Side-chain substitutions in a nanobody designed against the VV1438 RCK C-terminal domain

The target was the RCK C-terminal domain of the putative transport protein VV1438 from Vibrio vulnificus.

Target sequence: KEVFDRNLLDLRIVEEEIVVKSDAIAGKRLSDLNLSEYGCFLNRVIRAQIEMPMDLDIVLAKGDILQVSGEKSRVHGLAERIGF

Starting nanobody (VHH), numbered sequentially along the chain: EVQLVESGGGLVQAGGSLRLFCAASGFTSDPLRSAWLRQAPGKRREWVALIYDDGLTFYAKSVKDRFTISRDNAKNTVSLQMNSLKPEDTAIYFCAKQYRSGSHWGQSWGQGTQVTVSS

Co-folded model of the target and the binder:
Amino acid sequence: KEVFDRNLLDLRIVEEEIVVKSDAIAGKRLSDLNLSEYGCFLNRVIRAQIEMPMDLDIVLAKGDILQVSGEKSRVHGLAERIGF
Amino acid sequence: EVQLVESGGGLVQAGGSLRLFCAASGFTSDPLRSAWLRQAPGKRREWVALIYDDGLTFYAKSVKDRFTISRDNAKNTVSLQMNSLKPEDTAIYFCAKQYRSGSHWGQSWGQGTQVTVSS
């Protein structure tokens, strides 16, 4: 009987890249995207392979990549909202 | 705009302890969540600890059980107690805060404080 090392499987803080795919999200300002309600920090925004200056007034476009961090379930919840 | 200033960094021997502090300036009444990050020379910035508005805390695997994030909402400060320090903990440590601004949200980062752990 094997015992898994919980510390090796415990990914409590995650960093994920989320592609903006939703028409409901494209066209909104980043500050309007309510990341605070999902409990995620924003690390960077990447557009056309270029890291954009951190500016919460950026208007999101389809194909933008949001690199976010936070607790795993909260990051995954955000990905479900804006990846579609 | 909210400005964050970190303090408490310095030089410490391995096995020692430090406590970092992060103070906010500007008009924020309720920061939503706070975090500490670090960046070692030649490495990517790493999230170290998070504290959410309900008081839940989360840590990177590399610092769990050695570091403790805590906050004082009355003083709008957050701190990081670092125990059992290792040379691998050497880095510039940054705090980040997320806050509500009217009907929008905001996020700020500090300029960092150096922590150096000697063997």

All structures and outcomes described here were predicted computationally, and none was measured in an experiment.

The first variant carried p.Ala96Phe in CDR3 and scored below the starting design, which remained the parent sequence. Ala96 had rested against target Phe41, whereas the mutant could not be placed reliably on the target. A second aromatic ring may have been too bulky for a space that suited a methyl group.

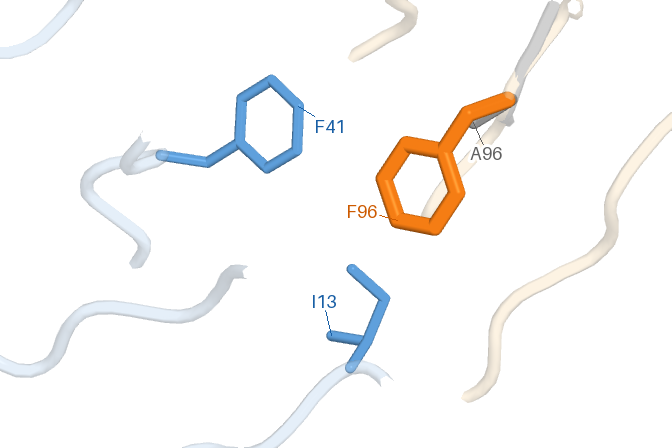
The p.Ala96Phe site with target Ile13 and Phe41 in blue, the old side chain in gray and the new one in orange, with the previous binder overlaid on the new pose. These views use one predicted model apiece and draw its polar contacts as dashes; the discussion ignores those that don't recur across predictions.

In CDR1, p.Ser34Met had an essentially neutral predicted effect and was not retained. Serine and methionine alike only grazed target Phe41, so the longer, more hydrophobic side chain added no packing against the target. Elsewhere, binder Arg100 gained a hydrogen bond to target Ser36, while binder Asp54 lost its salt bridge with target Arg74.

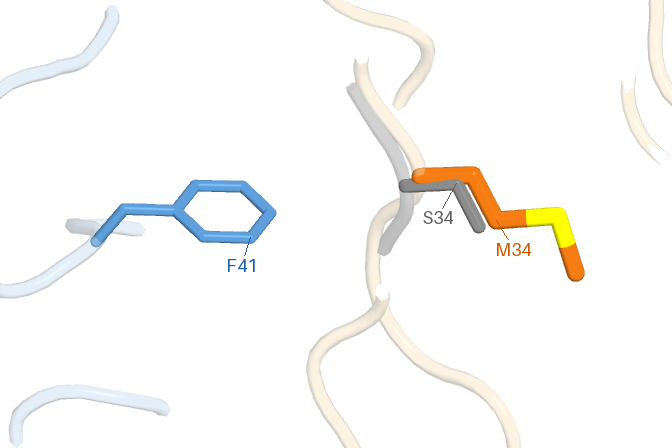
The p.Ser34Met mutation beside target Phe41.

The nearby CDR1 mutation p.Leu32Tyr scored below the parent sequence and was set aside. Leu32 had made only marginal contact with target Ser36, and the tyrosine variant had no dependable binding mode. So slight an original contact offered little explanation for the decline.

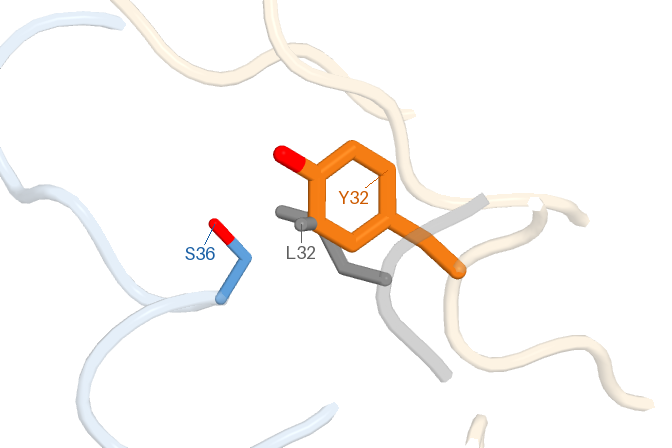
The p.Leu32Tyr mutation with target Ser36.

For p.Phe58Leu in CDR2, the predicted effect was positive, and this variant became the parent sequence. Phe58 had packed against target Arg12, Ile13 and Glu71. Leucine kept these partners and also reached target Leu11, although binder Arg33 stopped packing against target Ser36. A branched aliphatic side chain may have fitted these target loops better than a flat ring while still providing enough hydrophobic surface.

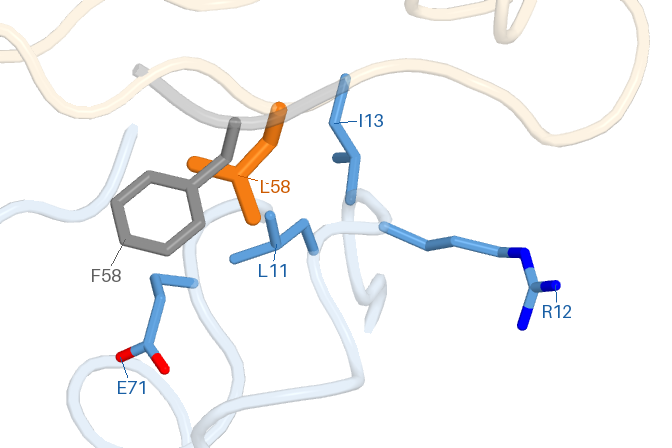
The p.Phe58Leu mutation among target Leu11, Arg12, Ile13 and Glu71.

The CDR3 variant p.Gln107Glu scored far below the new parent sequence and was discarded. Gln107 had lain against target Phe41 and Leu42, hydrogen bonding to the backbone of the latter, but with glutamate the arrangement of the complex became uncertain. Glutamate has nearly the shape of glutamine, yet it is charged and lacks the amide hydrogen bond donor, which probably made it a poor partner for this target strand.

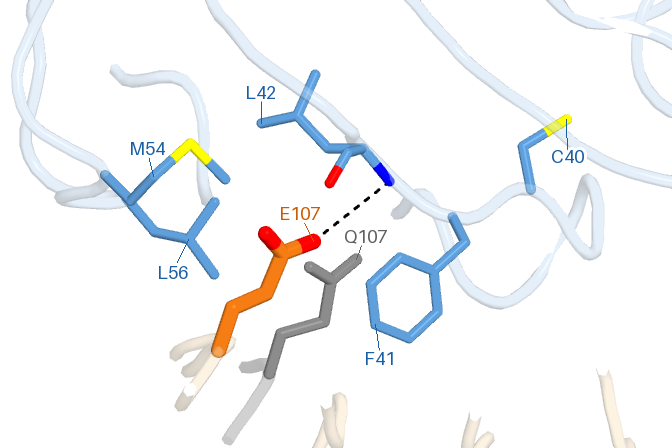
The p.Gln107Glu mutation with target Cys40, Phe41, Leu42, Met54 and Leu56.

At the same position, p.Gln107Ile had a strongly negative predicted effect, so Gln107 was kept. No reliable pose emerged. Isoleucine is uncharged but branched, and its side chain cannot hydrogen bond to the backbone of target Leu42. Together, the two substitutions suggested that the amide itself mattered, and that neither a similar shape nor hydrophobicity could replace it.

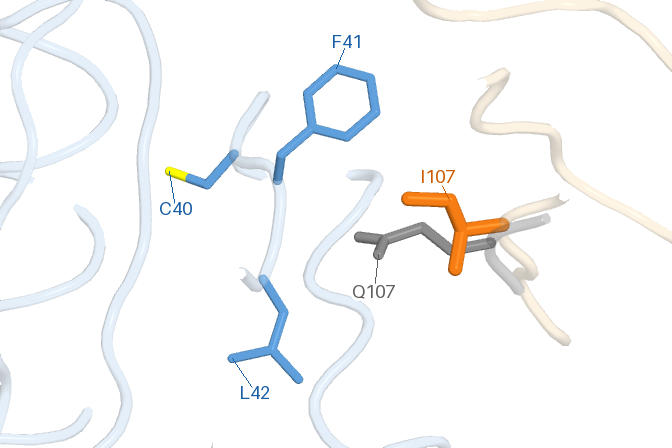
The p.Gln107Ile mutation with target Cys40, Phe41 and Leu42.

With p.Trp105Thr, also in CDR3, the design scored far below the parent sequence and was dropped. Trp105 had contacted target Ser31, Leu35, Ser36, Leu42 and Leu56 and formed a hydrogen bond to the backbone of target Leu30. The threonine variant could not be positioned with confidence, plausibly because so small a residue could not cover the surface spanned by the indole ring.

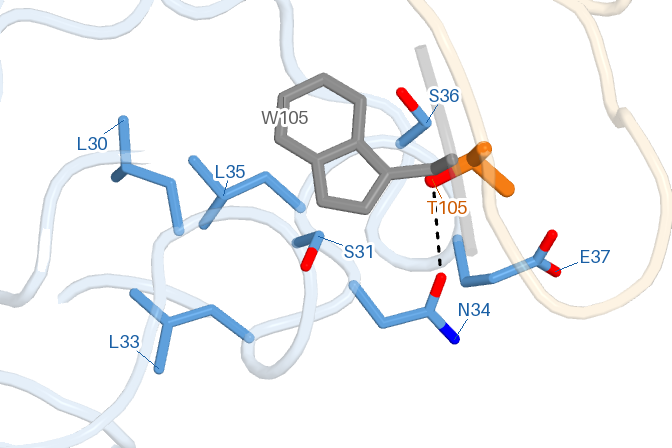
The p.Trp105Thr mutation with target residues including Leu30, Ser31, Leu35 and Ser36.

The predicted effect of p.Gln98Glu in CDR3 was strongly negative, leaving the parent sequence unchanged. Gln98 had packed against target Ser36 and Phe41 and hydrogen bonded to the backbone of target Cys40, whereas the mutant lacked a well-defined pose. As at position 107, the exchange may have removed a needed donor and placed a charge where it was difficult to solvate.

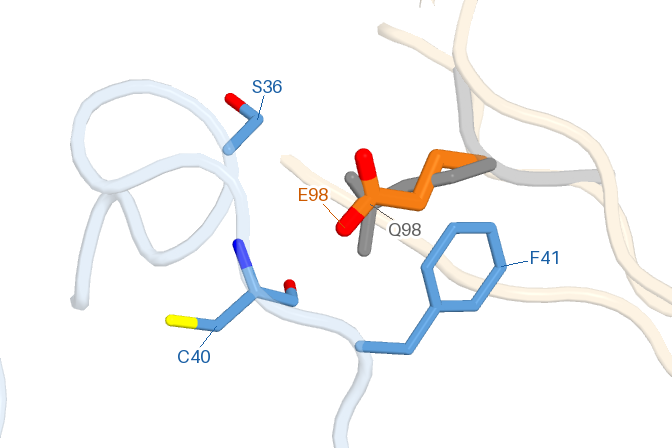
The p.Gln98Glu mutation with target Ser36, Cys40 and Phe41.

When p.Leu32Tyr was introduced again, now alongside Leu58, it scored above the parent sequence and was carried forward. Leu32 had brushed target Ser36, and Tyr32 made no persistent target contact. However, binder framework residue Arg45 gained a salt bridge with target Glu51 and backbone-mediated hydrogen bonds with target Asn43 and Arg44, while binder Trp47 lost packing against target Ile13 and Asn43. The benefit therefore appeared indirect, and the contrast with the earlier attempt suggested that it depended on the sequence background.

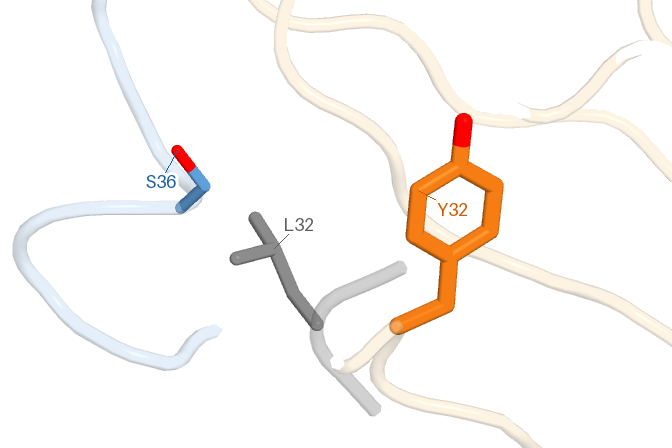
The p.Leu32Tyr mutation, shown with target Ser36.

The CDR1 mutation p.Ala35Val scored far below this parent sequence and was rejected. Ala35 had sat against target Phe41, and no trustworthy complex was obtained with valine. Because valine adds only two methyl groups, the result suggested very little spare room beside the target ring.

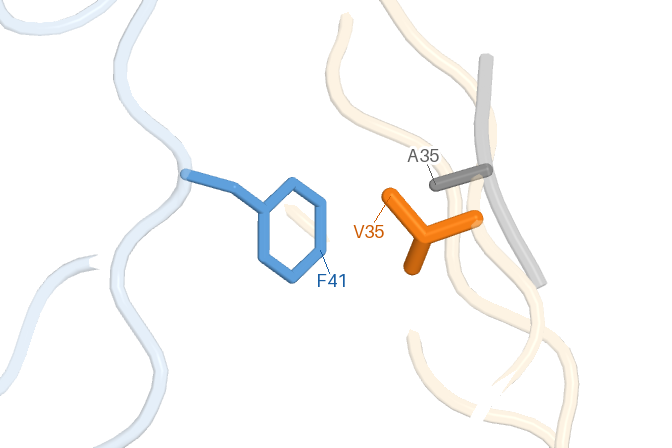
The p.Ala35Val mutation beside target Phe41.

In CDR3, p.Gln98Phe had a large negative predicted effect and was not kept. Gln98 had bonded to the backbone of target Cys40 while touching target Phe41, but the placement of the mutant was unresolved. Phenylalanine could in principle stack with the target ring, yet it is bulkier than glutamine and, like glutamate, lacks a side-chain donor. Both results were consistent with a need for the amide.

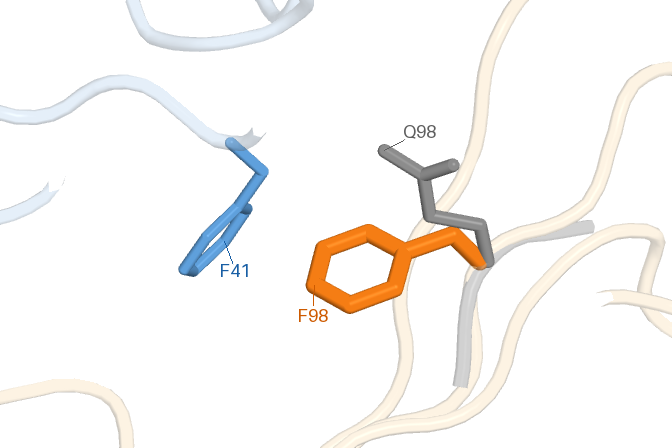
The p.Gln98Phe mutation and target Phe41, with the previous binder overlaid on the new pose.

The variant p.Trp105His scored below the parent sequence, and tryptophan was retained. Trp105 had hydrogen bonded to the backbone of target Leu30 and Ser31 and packed along target Ser31, Asn34 and Leu35. Histidine still touched target Leu30 but otherwise lay against the target stretch from Met54 to Asp57, bonding to its backbone. Binder Arg45 also lost its hydrogen bonds to target Asn43 and Arg44. The new polar contacts of the smaller ring apparently did not compensate for these losses.

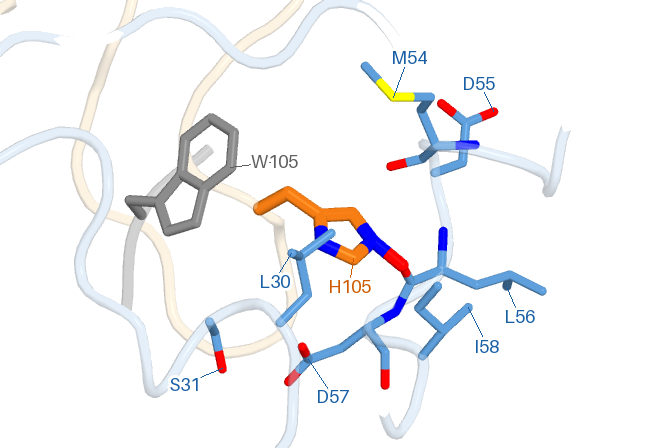
The p.Trp105His mutation with target Leu30, Ser31 and Met54 to Ile58, with the previous binder overlaid on the new pose.

A negative effect was predicted for p.Arg33Ala in CDR1, which was not adopted. Arg33 had hydrogen bonded to the backbone of target Ser36 and packed against target Gly39 and Phe41, and alanine preserved only the Phe41 contact. Truncation removed a positive charge from the vicinity of target Arg74, but the reach and hydrogen bonding of arginine seemed to outweigh any repulsion.

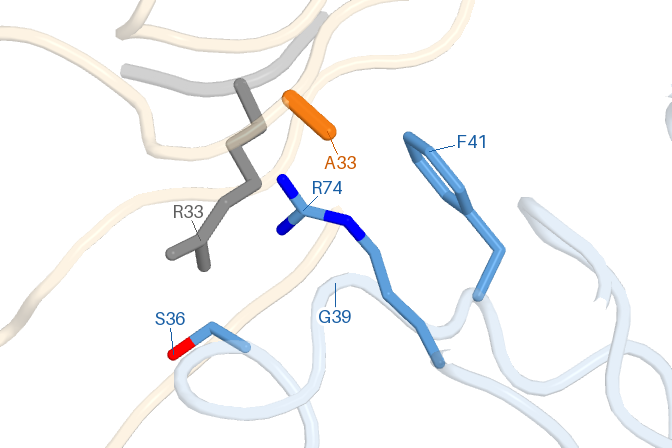
The p.Arg33Ala mutation with target Ser36, Gly39, Phe41 and Arg74.

Reintroduced in the presence of Tyr32 and Leu58, p.Ser34Met scored above the parent sequence and was incorporated into it. Ser34 had scarcely touched target Phe41, and Met34 had no stable target contact. Binder Arg33 gained a hydrogen bond to target Ser36, binder Trp47 exchanged its bond to target Asn43 for one to the backbone of target Leu42, and binder Leu58 lost its packing against target Arg12. Methionine may have acted by repositioning its neighbours, since its own contacts did not explain the gain.

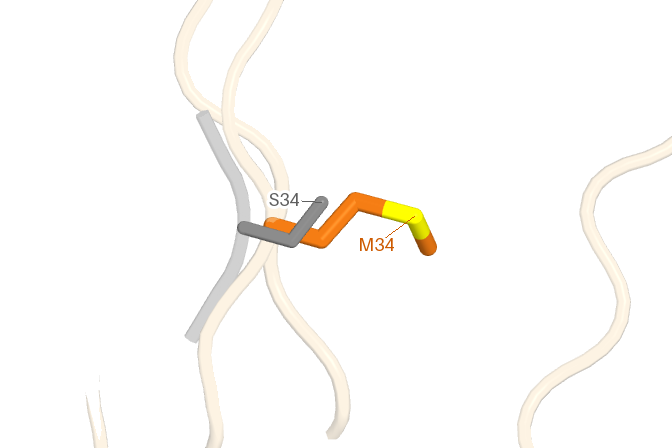
The p.Ser34Met mutation, with no target residue near enough to be drawn.

The CDR2 variant p.Leu58Ala scored far below the updated parent sequence, so leucine stayed. Leu58 had packed against target Leu11, Gly70 and Glu71, whereas alanine only skimmed target Leu11, Arg12 and Ile13. Taken with the earlier comparison against phenylalanine, this suggested that the site suited a medium-sized hydrophobic side chain and that a methyl group left it underfilled.

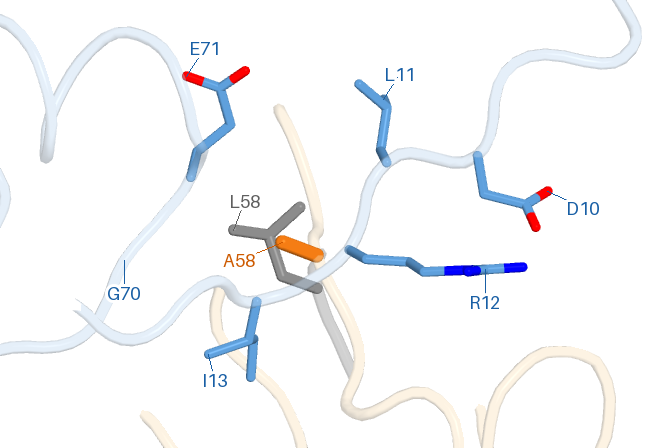
The p.Leu58Ala mutation with target Asp10 to Ile13, Gly70 and Glu71.

At the adjacent CDR2 position, p.Tyr59Glu scored about level with the parent sequence and was not taken forward. The main chain of Tyr59 had hydrogen bonded to that of target Leu11 and Ile13. Glutamate kept the Ile13 bond, lost the Leu11 bond and formed a salt bridge with target Arg6. These changes may have offset one another, and pairing through the backbone could explain why so different a side chain was tolerated.

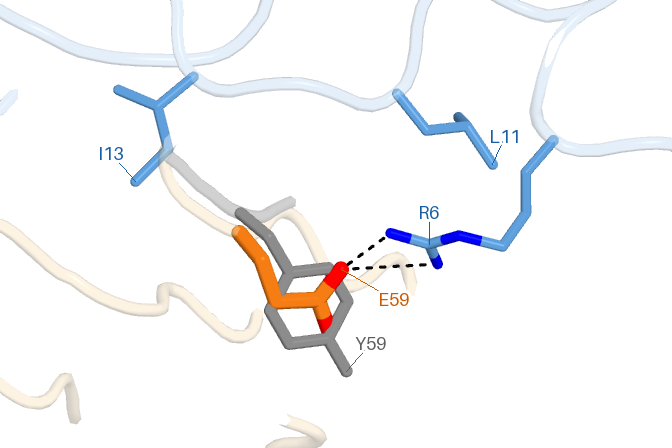
The p.Tyr59Glu mutation with target Arg6, Leu11 and Ile13.

For p.Trp105Asn in CDR3, the predicted effect was strongly negative, and the mutation was discarded. Trp105 had covered target Leu30, Ser31, Asn34, Leu35 and Leu42, with hydrogen bonds to the backbone of the first two. Asparagine packed only against target Leu30 and bonded to the backbone of target Met54. The large penalties for threonine and asparagine, and the milder one for histidine, pointed to a need for a broad aromatic surface.

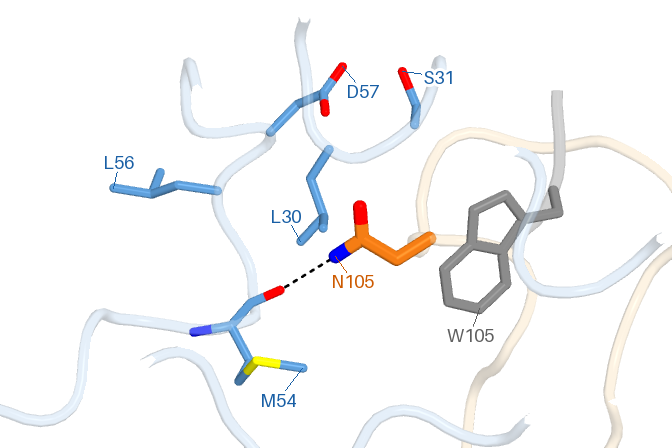
The p.Trp105Asn mutation with target Leu30, Ser31, Met54, Leu56 and Asp57, with the previous binder overlaid on the new pose.

The best design combined p.Leu32Tyr, p.Ser34Met and p.Phe58Leu. It scored far above the starting nanobody, although its interface was predicted with only moderate confidence.

Final sequence: EVQLVESGGGLVQAGGSLRLFCAASGFTSDPYRMAWLRQAPGKRREWVALIYDDGLTLYAKSVKDRFTISRDNAKNTVSLQMNSLKPEDTAIYFCAKQYRSGSHWGQSWGQGTQVTVSS

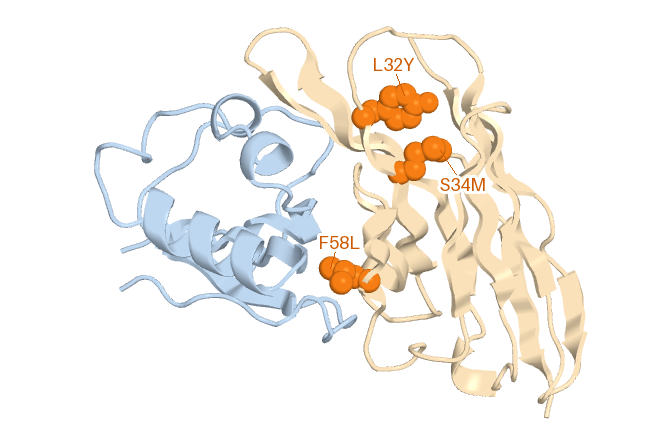
The final complex, with the target in pale blue, the binder in pale orange and the side chains that differ from the start as orange spheres.

Overall, the predictions favored a binder that fitted closely around target Phe41 and hydrogen bonded to the neighbouring backbone. This meant alanine at binder positions 35 and 96, and glutamine at 98 and 107 to engage target Cys40 and Leu42. They also favored tryptophan at binder position 105 against the target region from Leu30 to Leu35, arginine at 33 to reach target Ser36, and leucine at 58 against target Leu11, Gly70 and Glu71. Binder Trp47, Leu50 and Tyr52 added packing, and binder Arg45 and Arg100 formed salt bridges with target Glu51 and Glu37, respectively, but these positions were not varied. Binder Tyr32 and Met34 were favored only in later backgrounds and probably acted indirectly.

The predictions disfavored extra bulk beside target Phe41, acidic or hydrophobic replacements for the two glutamines, smaller residues at binder position 105, and truncation to alanine at 33 or 58.